A nanobody against bacterial 8-oxo-dGTP diphosphatase

An arginine projects from a strand of bacterial 8-oxo-dGTP diphosphatase, offering a binder both hydrogen bond donors and a long side chain to lean against. The surrounding site mixes hydrophobic and charged residues from strands, loops and a helix.

The target sequence is: MITVTAAIIQNNGKVLAARRGPGRHMAGYWEFPGGKLEQNELPRECLKRELREELGISCRIDNFFCESIYQYDQVVIRLLAFLVTSNTRVCSLNDHDKLLWLLPHQLKRLRWAPADIPIMEKLLRMHGEPPL

The starting nanobody is: EVQLVESGGGLVKPGGSLRLSCAASGFTFSEASLAWFRQAPGKEREFVSAILSSGSTKYVDSVKGRFTISRDNAKNSLYLQMNSLRAEDTAVYYCAALPLEVEASPLKDYWGQGTLVTVSS

This is the structural model for those sequences.
Amino acid sequence: MITVTAAIIQNNGKVLAARRGPGRHMAGYWEFPGGKLEQNELPRECLKRELREELGISCRIDNFFCESIYQYDQVVIRLLAFLVTSNTRVCSLNDHDKLLWLLPHQLKRLRWAPADIPIMEKLLRMHGEPPL
Amino acid sequence: EVQLVESGGGLVKPGGSLRLSCAASGFTFSEASLAWFRQAPGKEREFVSAILSSGSTKYVDSVKGRFTISRDNAKNSLYLQMNSLRAEDTAVYYCAALPLEVEASPLKDYWGQGTLVTVSS
Repeated sequence: MITVTAAIIQNNGKVLAARRGPGRHMAGYWEFPGGKLEQNELPRECLKRELREELGISCRIDNFFCESIYQYDQVVIRLLAFLVTSNTRVCSLNDHDKLLWLLPHQLKRLRWAPADIPIMEKLLRMHGEPPL
Repeated sequence: EVQLVESGGGLVKPGGSLRLSCAASGFTFSEASLAWFRQAPGKEREFVSAILSSGSTKYVDSVKGRFTISRDNAKNSLYLQMNSLRAEDTAVYYCAALPLEVEASPLKDYWGQGTLVTVSS
């Protein structure tokens, strides 16, 4: 089982979604940005590091949002999602090829990585939107 | 000290049923996600089922409709009801605890010692 972090970055009622770039597993699928825990790394430390590396942002990791478990073939992913406040604007795209700032009801239009779907659905429920 | 103790394994004929139990201690059970894994001889340990702290459940496709995961937070116990057992379900079954320690030390999965399930004529 691999533990992965994800960020719910909000601005003016919109949530940041990122498309996985070429050469990555499930390229072209949308996700909440984040990454795999390194050995002896705390989840919040991991997410801060990954957002710097992937998006070039400085941020505060806020409350835990939700958890998802998904199996890909031989690998089980445990995804931990956190609310995030960015201190800076996105200034790079190192692992993603597209970003969208979307209102909650618009999130269901995207092709989500399977592990991220429960997180997206919780966002829909919190804003009174029907699930997928 | 975290402890996970599996029980309920045994020998059963194809089409039969078993109920596995896992007694847990040493952590806040109600806040943890829990899972069953299995390891057949000569194979890697594989995911079987999980139940999240939210109550949401997940199953590997090969056991959907045959296996049911449940938890009893009052008894600190995890269960796996296994119905319509097949020869390919023969494995050592492991209980796992996935504590949500997002504010503390690095996350660590905790494992039981396993209980053997043999499905044979």

Both chains are numbered sequentially, without an antibody numbering scheme. Nothing here is measured in a laboratory; the structures and the verdict on each change come from computational prediction. Each step modifies the best design so far, called the reference, and is compared with it.

Initially, the binder's third complementarity-determining region (CDR3) makes backbone hydrogen bonds to that arginine, target Arg78, and reaches target Phe64, Phe82 and Arg44. CDR1, CDR2 and part of the framework meet the target strand carrying Glu67, Ile69 and Gln71.

Step 1 changes CDR3 Leu98 to Tyr, and the variant comes out far behind in the prediction. The leucine rests against target Met1 and Arg78, with a backbone hydrogen bond to the latter. The variant cannot be placed confidently, so poor accommodation of the larger ring in this version of the loop is only a possibility.

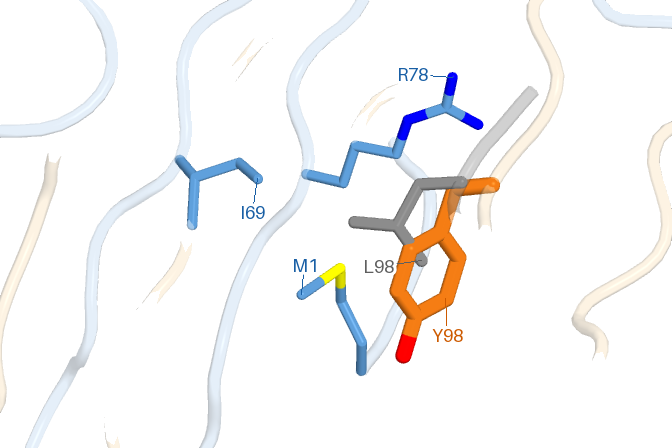
Binder Leu98 to Tyr, with the old side chain gray, the new one orange, and target Met1, Ile69 and Arg78 blue. The close-ups each come from a single predicted structure, whose polar contacts are dashed; the discussion ignores those that don't recur across predictions.

Step 2 combines Leu52 to Tyr, Leu98 to Glu and Pro106 to Ala, and is strongly disfavored by the calculation. In the reference, CDR2 Leu52 covers target Glu67 and Ile69, while CDR3 Pro106 meets target Asn40 and Leu42. Three packing residues change together and no reliable complex emerges, so none can be singled out.

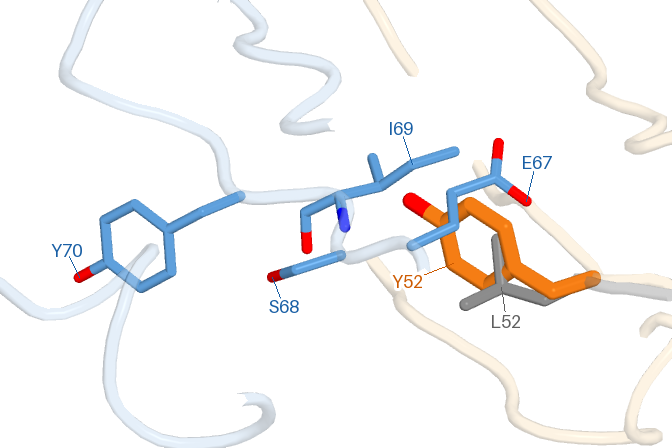
Binder Leu52 to Tyr, overlaid on the reference pose beside target Glu67, Ser68, Ile69 and Tyr70.

Step 3, Ser105 to Glu in CDR3, is predicted to be tolerated, without gain. Either side chain only grazes target Leu42. The salt bridge from binder Glu103 to target Arg44 disappears at no evident cost, and the change is not kept.

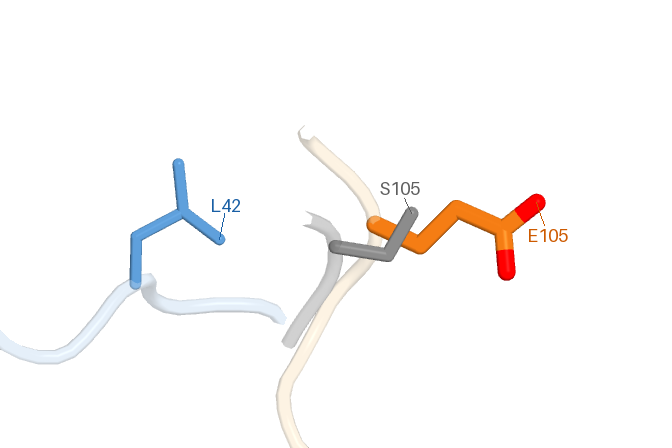
Binder Ser105 to Glu beside target Leu42.

Step 4 makes Ser33 to Asp, Leu52 to Ala and Ser53 to Lys, and the product is expected to be a much weaker binder. CDR1 Ser33 originally hydrogen bonds to target Glu67, which CDR2 Ser53 scarcely reaches. The new arrangement is uncertain, but aspartate could repel that glutamate, and alanine offers less packing surface than leucine.

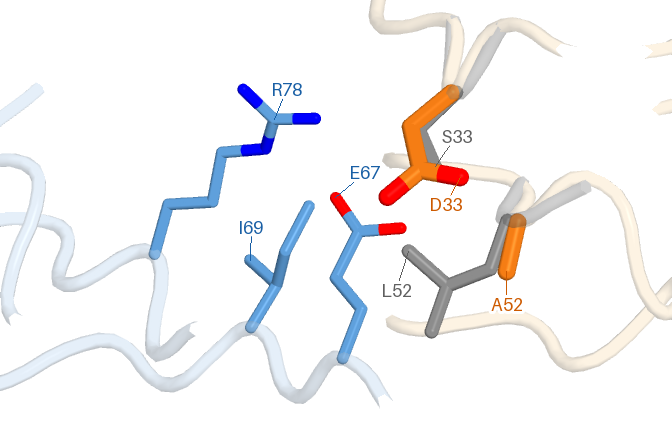
Binder Ser33 to Asp and Leu52 to Ala, overlaid on the reference pose near target Glu67, Ile69 and Arg78.

Step 5 changes Pro99 to Asp, Leu100 to Val and Glu103 to Trp, a set predicted to be severely damaging. These CDR3 residues originally supply, respectively, a backbone hydrogen bond to target Arg78, packing against target Phe64 and a salt bridge to target Arg44. Loop rigidity, hydrophobic reach and charge pairing may all suffer, though there is no dependable structure to tell.

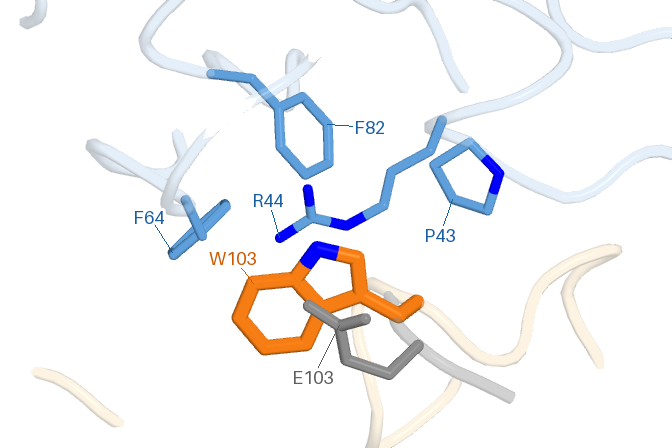
Binder Glu103 to Trp among target Pro43, Arg44, Phe64 and Phe82.

In step 6, Ser33 to Thr comes out level with the reference. Threonine preserves the hydrogen bond to target Glu67 and, being larger by a methyl group, also packs against it. Binder Lys58 gains contact with target Ile69 while binder Pro106 loses target Asn40. Serine stays.

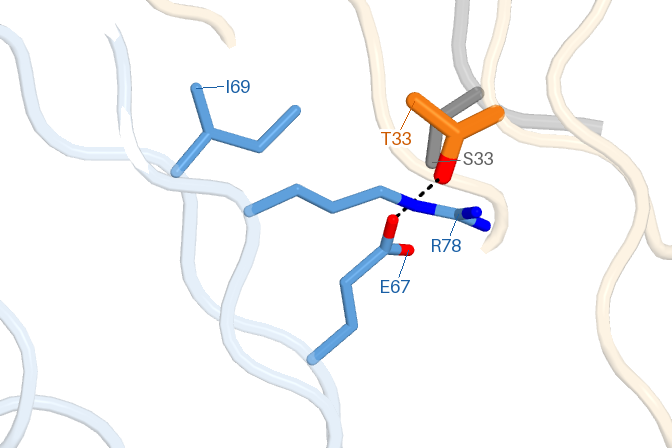
Binder Ser33 to Thr near target Glu67, Ile69 and Arg78.

Step 7, Leu98 to Gln, is predicted to diminish binding sharply. No trustworthy placement results. A polar amide may be a poor substitute for leucine against target Met1 and the hydrocarbon portion of target Arg78.

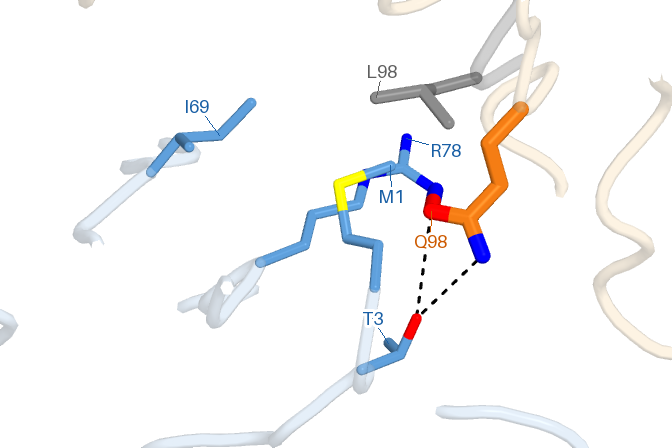
Binder Leu98 to Gln near target Met1, Thr3, Ile69 and Arg78.

Step 8 introduces Leu52 to Tyr, Leu100 to Tyr and Ala104 to Phe, and the calculation heavily disfavors it. Both leucines already lie against the target, whereas CDR3 Ala104 just brushes target Leu42. Three aromatic rings might crowd the interface, but their contacts cannot be assigned.

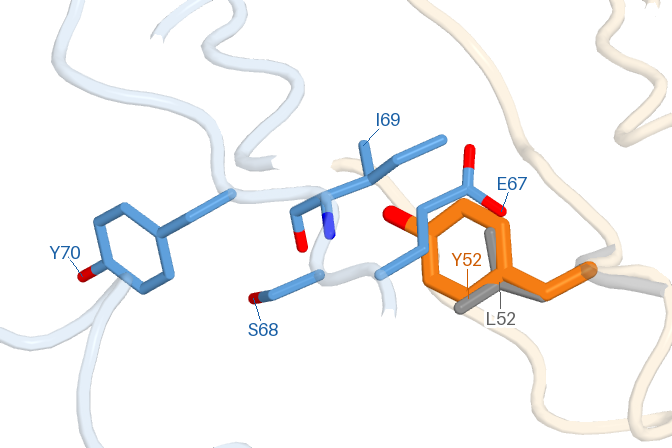
Binder Leu52 to Tyr, superimposed on the reference pose by target Glu67, Ser68, Ile69 and Tyr70.

Step 9, Ser105 to Arg, leaves predicted binding essentially unchanged. Where serine hardly meets target Leu42, arginine lies against it and forms a salt bridge with target Glu45. The cost of ordering and desolvating a long charged side chain may offset these contacts. The change is set aside.

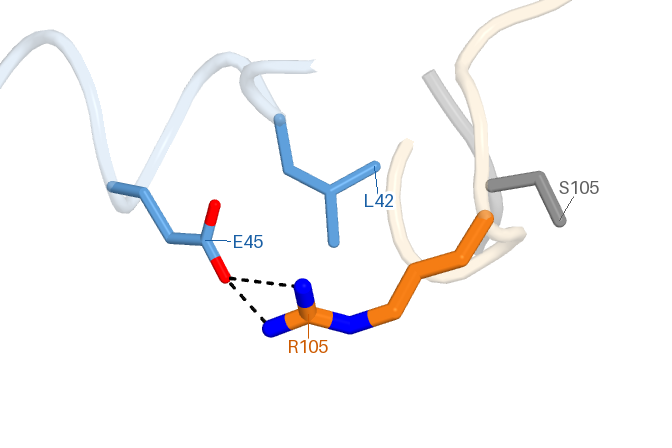
Binder Ser105 to Arg beside target Leu42 and Glu45.

Step 10, with Ala50 to Leu, Leu52 to Thr and Pro106 to Ile, falls far behind in the prediction. CDR2 Ala50 originally sits at the edge of contact with target Ile69, which binder Leu52 also covers. Redistributing bulk there, or removing the CDR3 proline, could spoil the fit; the model is too uncertain to distinguish these.

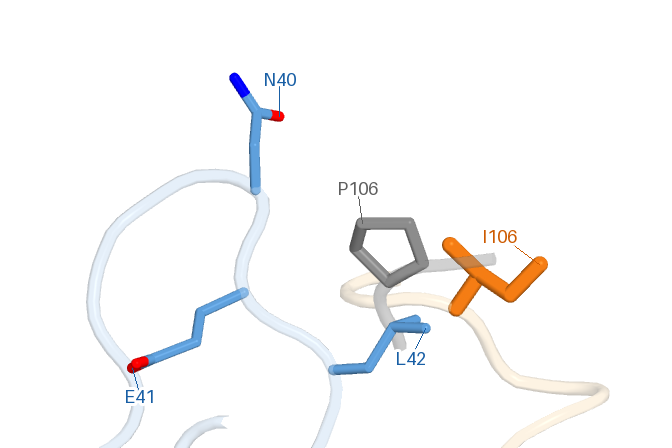
Binder Pro106 to Ile beside target Asn40, Glu41 and Leu42.

Step 11 changes Pro106 to Gln and is predicted to be tolerated, with no advantage. Proline's packing against target Asn40 and Leu42 is lost, and glutamine finds no lasting partner, suggesting that those contacts contribute little. The reference keeps proline.

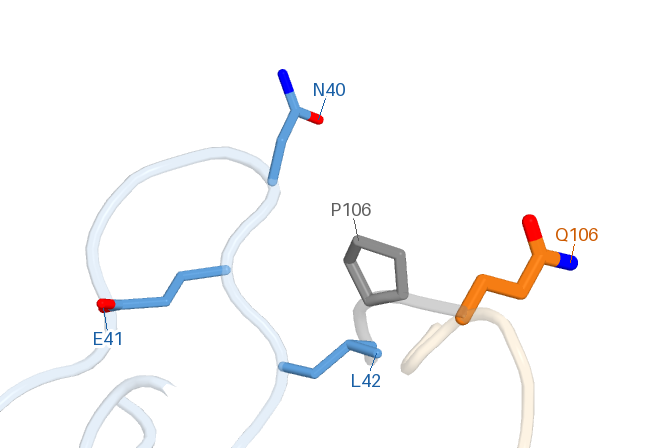
Binder Pro106 to Gln beside target Asn40, Glu41 and Leu42.

Step 12 joins Leu52 to Lys, Leu98 to Arg and Leu107 to Val, and a far weaker binder is expected. CDR3 Leu107 originally touches target Pro43. No convincing complex is obtained, plausibly because two hydrophobic contacts become charged, one beside the like-charged target Arg78, while the third is shortened.

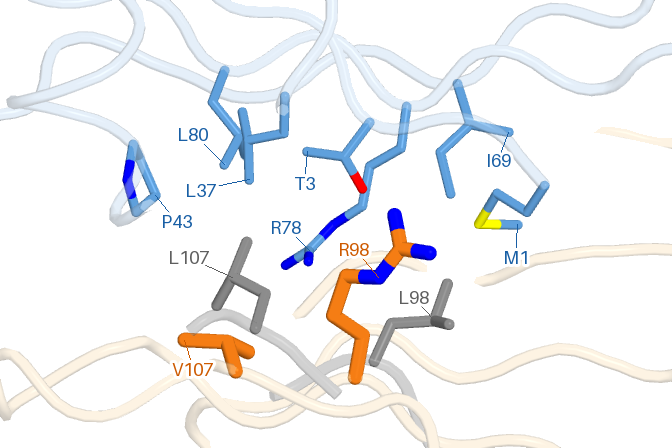
Binder Leu98 to Arg and Leu107 to Val, overlaid on the reference pose with target residues including Met1, Leu37, Pro43 and Arg78.

Step 13 joins Leu98 to Tyr, Val102 to Leu and Glu103 to Asp, and is predicted to boost binding greatly. Binder Tyr98 retains the contacts with target Met1 and Arg78, including the backbone hydrogen bond. Where binder Val102 meets only target Phe82, the longer leucine also reaches target Pro43 and Phe64. Binder Asp103 holds the salt bridge to target Arg44 on a shorter side chain.

Better filling of the hydrophobic patch is a reasonable explanation, although no single change can take the credit. The tyrosine that is disfavored alone in step 1 fits here, so its effect appears to depend on the rest of CDR3. All three changes enter the reference.

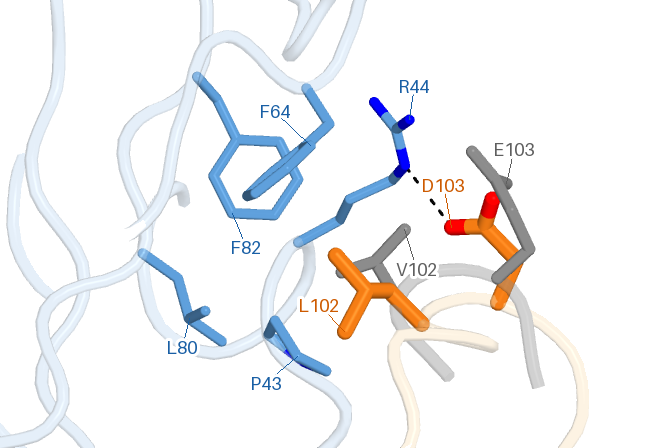
Binder Val102 to Leu and Glu103 to Asp among target Pro43, Arg44, Phe64, Leu80 and Phe82.

Step 14, Lys58 to Val in CDR2, comes out ahead in the prediction. Lysine only skims target Ile69 and Tyr70, whereas valine settles against Ile69, and binder Leu52 gains contact with target Ser68. A compact nonpolar group probably suits the isoleucine better than a flexible charged one. Val58 is carried forward.

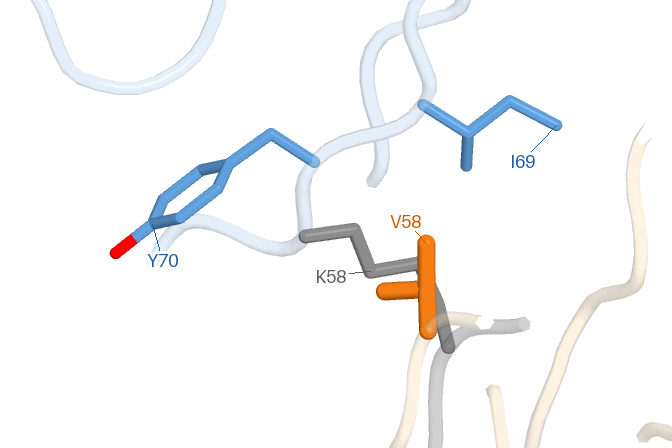
Binder Lys58 to Val beside target Ile69 and Tyr70.

Step 15, Asp103 to Lys, is predicted to be highly damaging. The salt bridge to target Arg44 vanishes, lysine makes no persistent contact, and binder Pro99 loses its backbone hydrogen bond to target Arg78. Since step 3 loses the bridge harmlessly in an earlier design, charge repulsion and a disturbed loop may matter here beyond the missing pair.

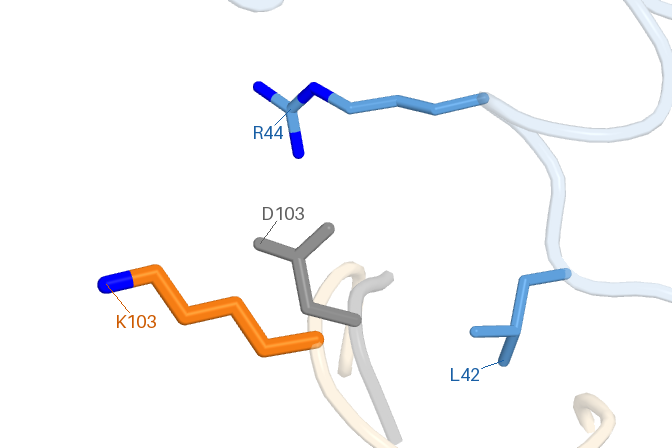
Binder Asp103 to Lys near target Leu42 and Arg44.

Step 16 makes Leu52 to Tyr, Tyr98 to Glu and Asp103 to Tyr, and is strongly disfavored by the calculation. The changes alter the packing along target Glu67 to Ile69, remove the ring beside target Met1, and take away the acid facing target Arg44. Without a credible pose, their effects cannot be separated.

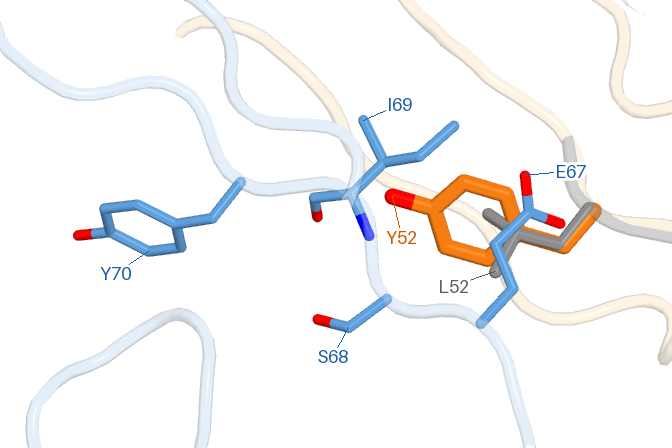
Binder Leu52 to Tyr, laid onto the reference pose along target Glu67, Ser68, Ile69 and Tyr70.

In step 17, Leu100 to Glu, Asp103 to Asn and Ser105 to Asp together are predicted to diminish binding greatly. Acids replace residues that rest on target Phe64 and Leu42, while the partner of target Arg44 becomes neutral. Misplaced charge is a likely cause, though the new contacts are unresolved.

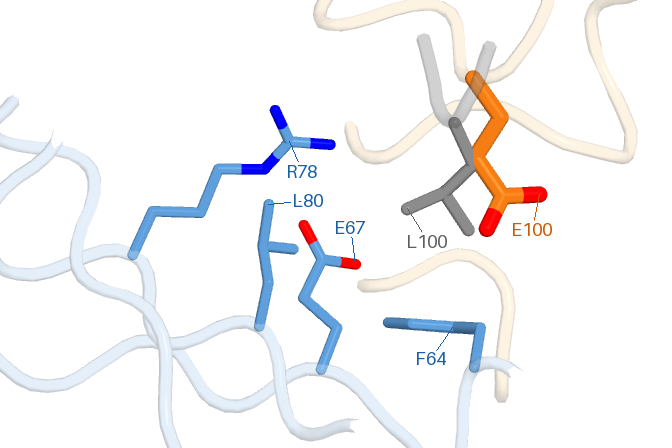
Binder Leu100 to Glu, overlaid on the reference pose near target Phe64, Glu67, Arg78 and Leu80.

Step 18 changes Tyr98 to Leu, Leu102 to Val and Lys108 to Glu, and comes out behind in the prediction. Binder Leu98 keeps target Met1 and the backbone hydrogen bond but no longer packs against target Arg78. Binder Val102 touches target Pro43 and Phe82, giving up Phe64 and Leu80, and CDR3 position 108 has no stable contact either way. Elsewhere, binder Phe37 gains target Met1, while packing against target Ser68, Ile69 and Gln71 thins. This suggests that Tyr98, Leu102 or both are useful, although the charge reversal may also contribute. The reference stands.

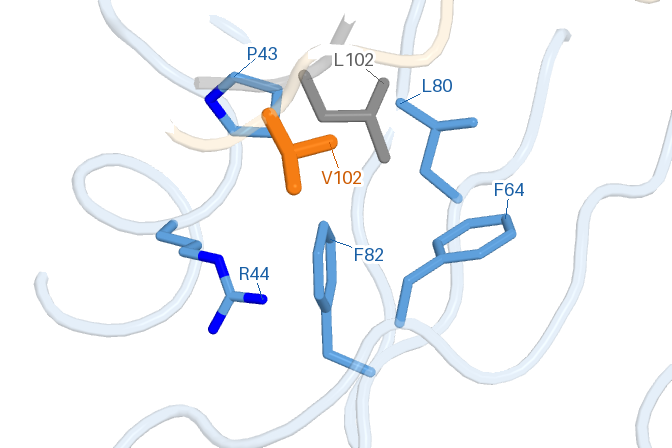
Binder Leu102 to Val among target Pro43, Arg44, Phe64, Leu80 and Phe82.

The best design is that of step 14, carrying Lys58 to Val, Leu98 to Tyr, Val102 to Leu and Glu103 to Asp. It is expected to be a much stronger binder than the starting nanobody, and its interface is modelled with moderate confidence.

Its sequence is: EVQLVESGGGLVKPGGSLRLSCAASGFTFSEASLAWFRQAPGKEREFVSAILSSGSTVYVDSVKGRFTISRDNAKNSLYLQMNSLRAEDTAVYYCAAYPLELDASPLKDYWGQGTLVTVSS

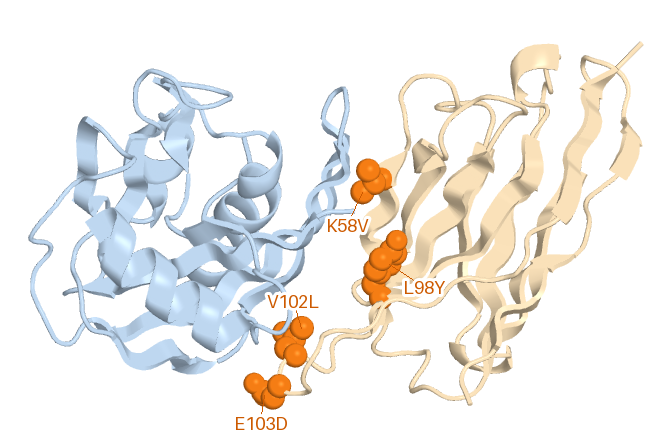
The final complex, with the target pale blue, the binder pale orange and the side chains that differ from the start as orange spheres.

For this target, the predictions favor a CDR3 that combines hydrophobic packing with one well-placed acid. Binder Leu100 and Leu102 cover the target's Phe64, Leu80 and Phe82 patch, binder Leu107 meets target Leu37 and Pro43, and binder Asp103 pairs with target Arg44. The backbone at binder positions 98 and 99 holds target Arg78. Position 98 appears to need substantial nonpolar surface, with tyrosine favored only alongside Leu102 and Asp103. Along the target's Glu67 to Gln71 strand, the preferred binder offers a small hydroxyl side chain at 33 and aliphatic ones at 50, 52 and 58, supported by framework Phe47.

The changes tried singly at binder positions 105 and 106 make little difference. The predictions argue most directly against lysine at 103 and glutamine at 98. Less certainly, because the evidence comes from combined changes, they also discourage replacing Leu52 or Leu100, putting a charge at 98, or facing target Glu67 with an acid.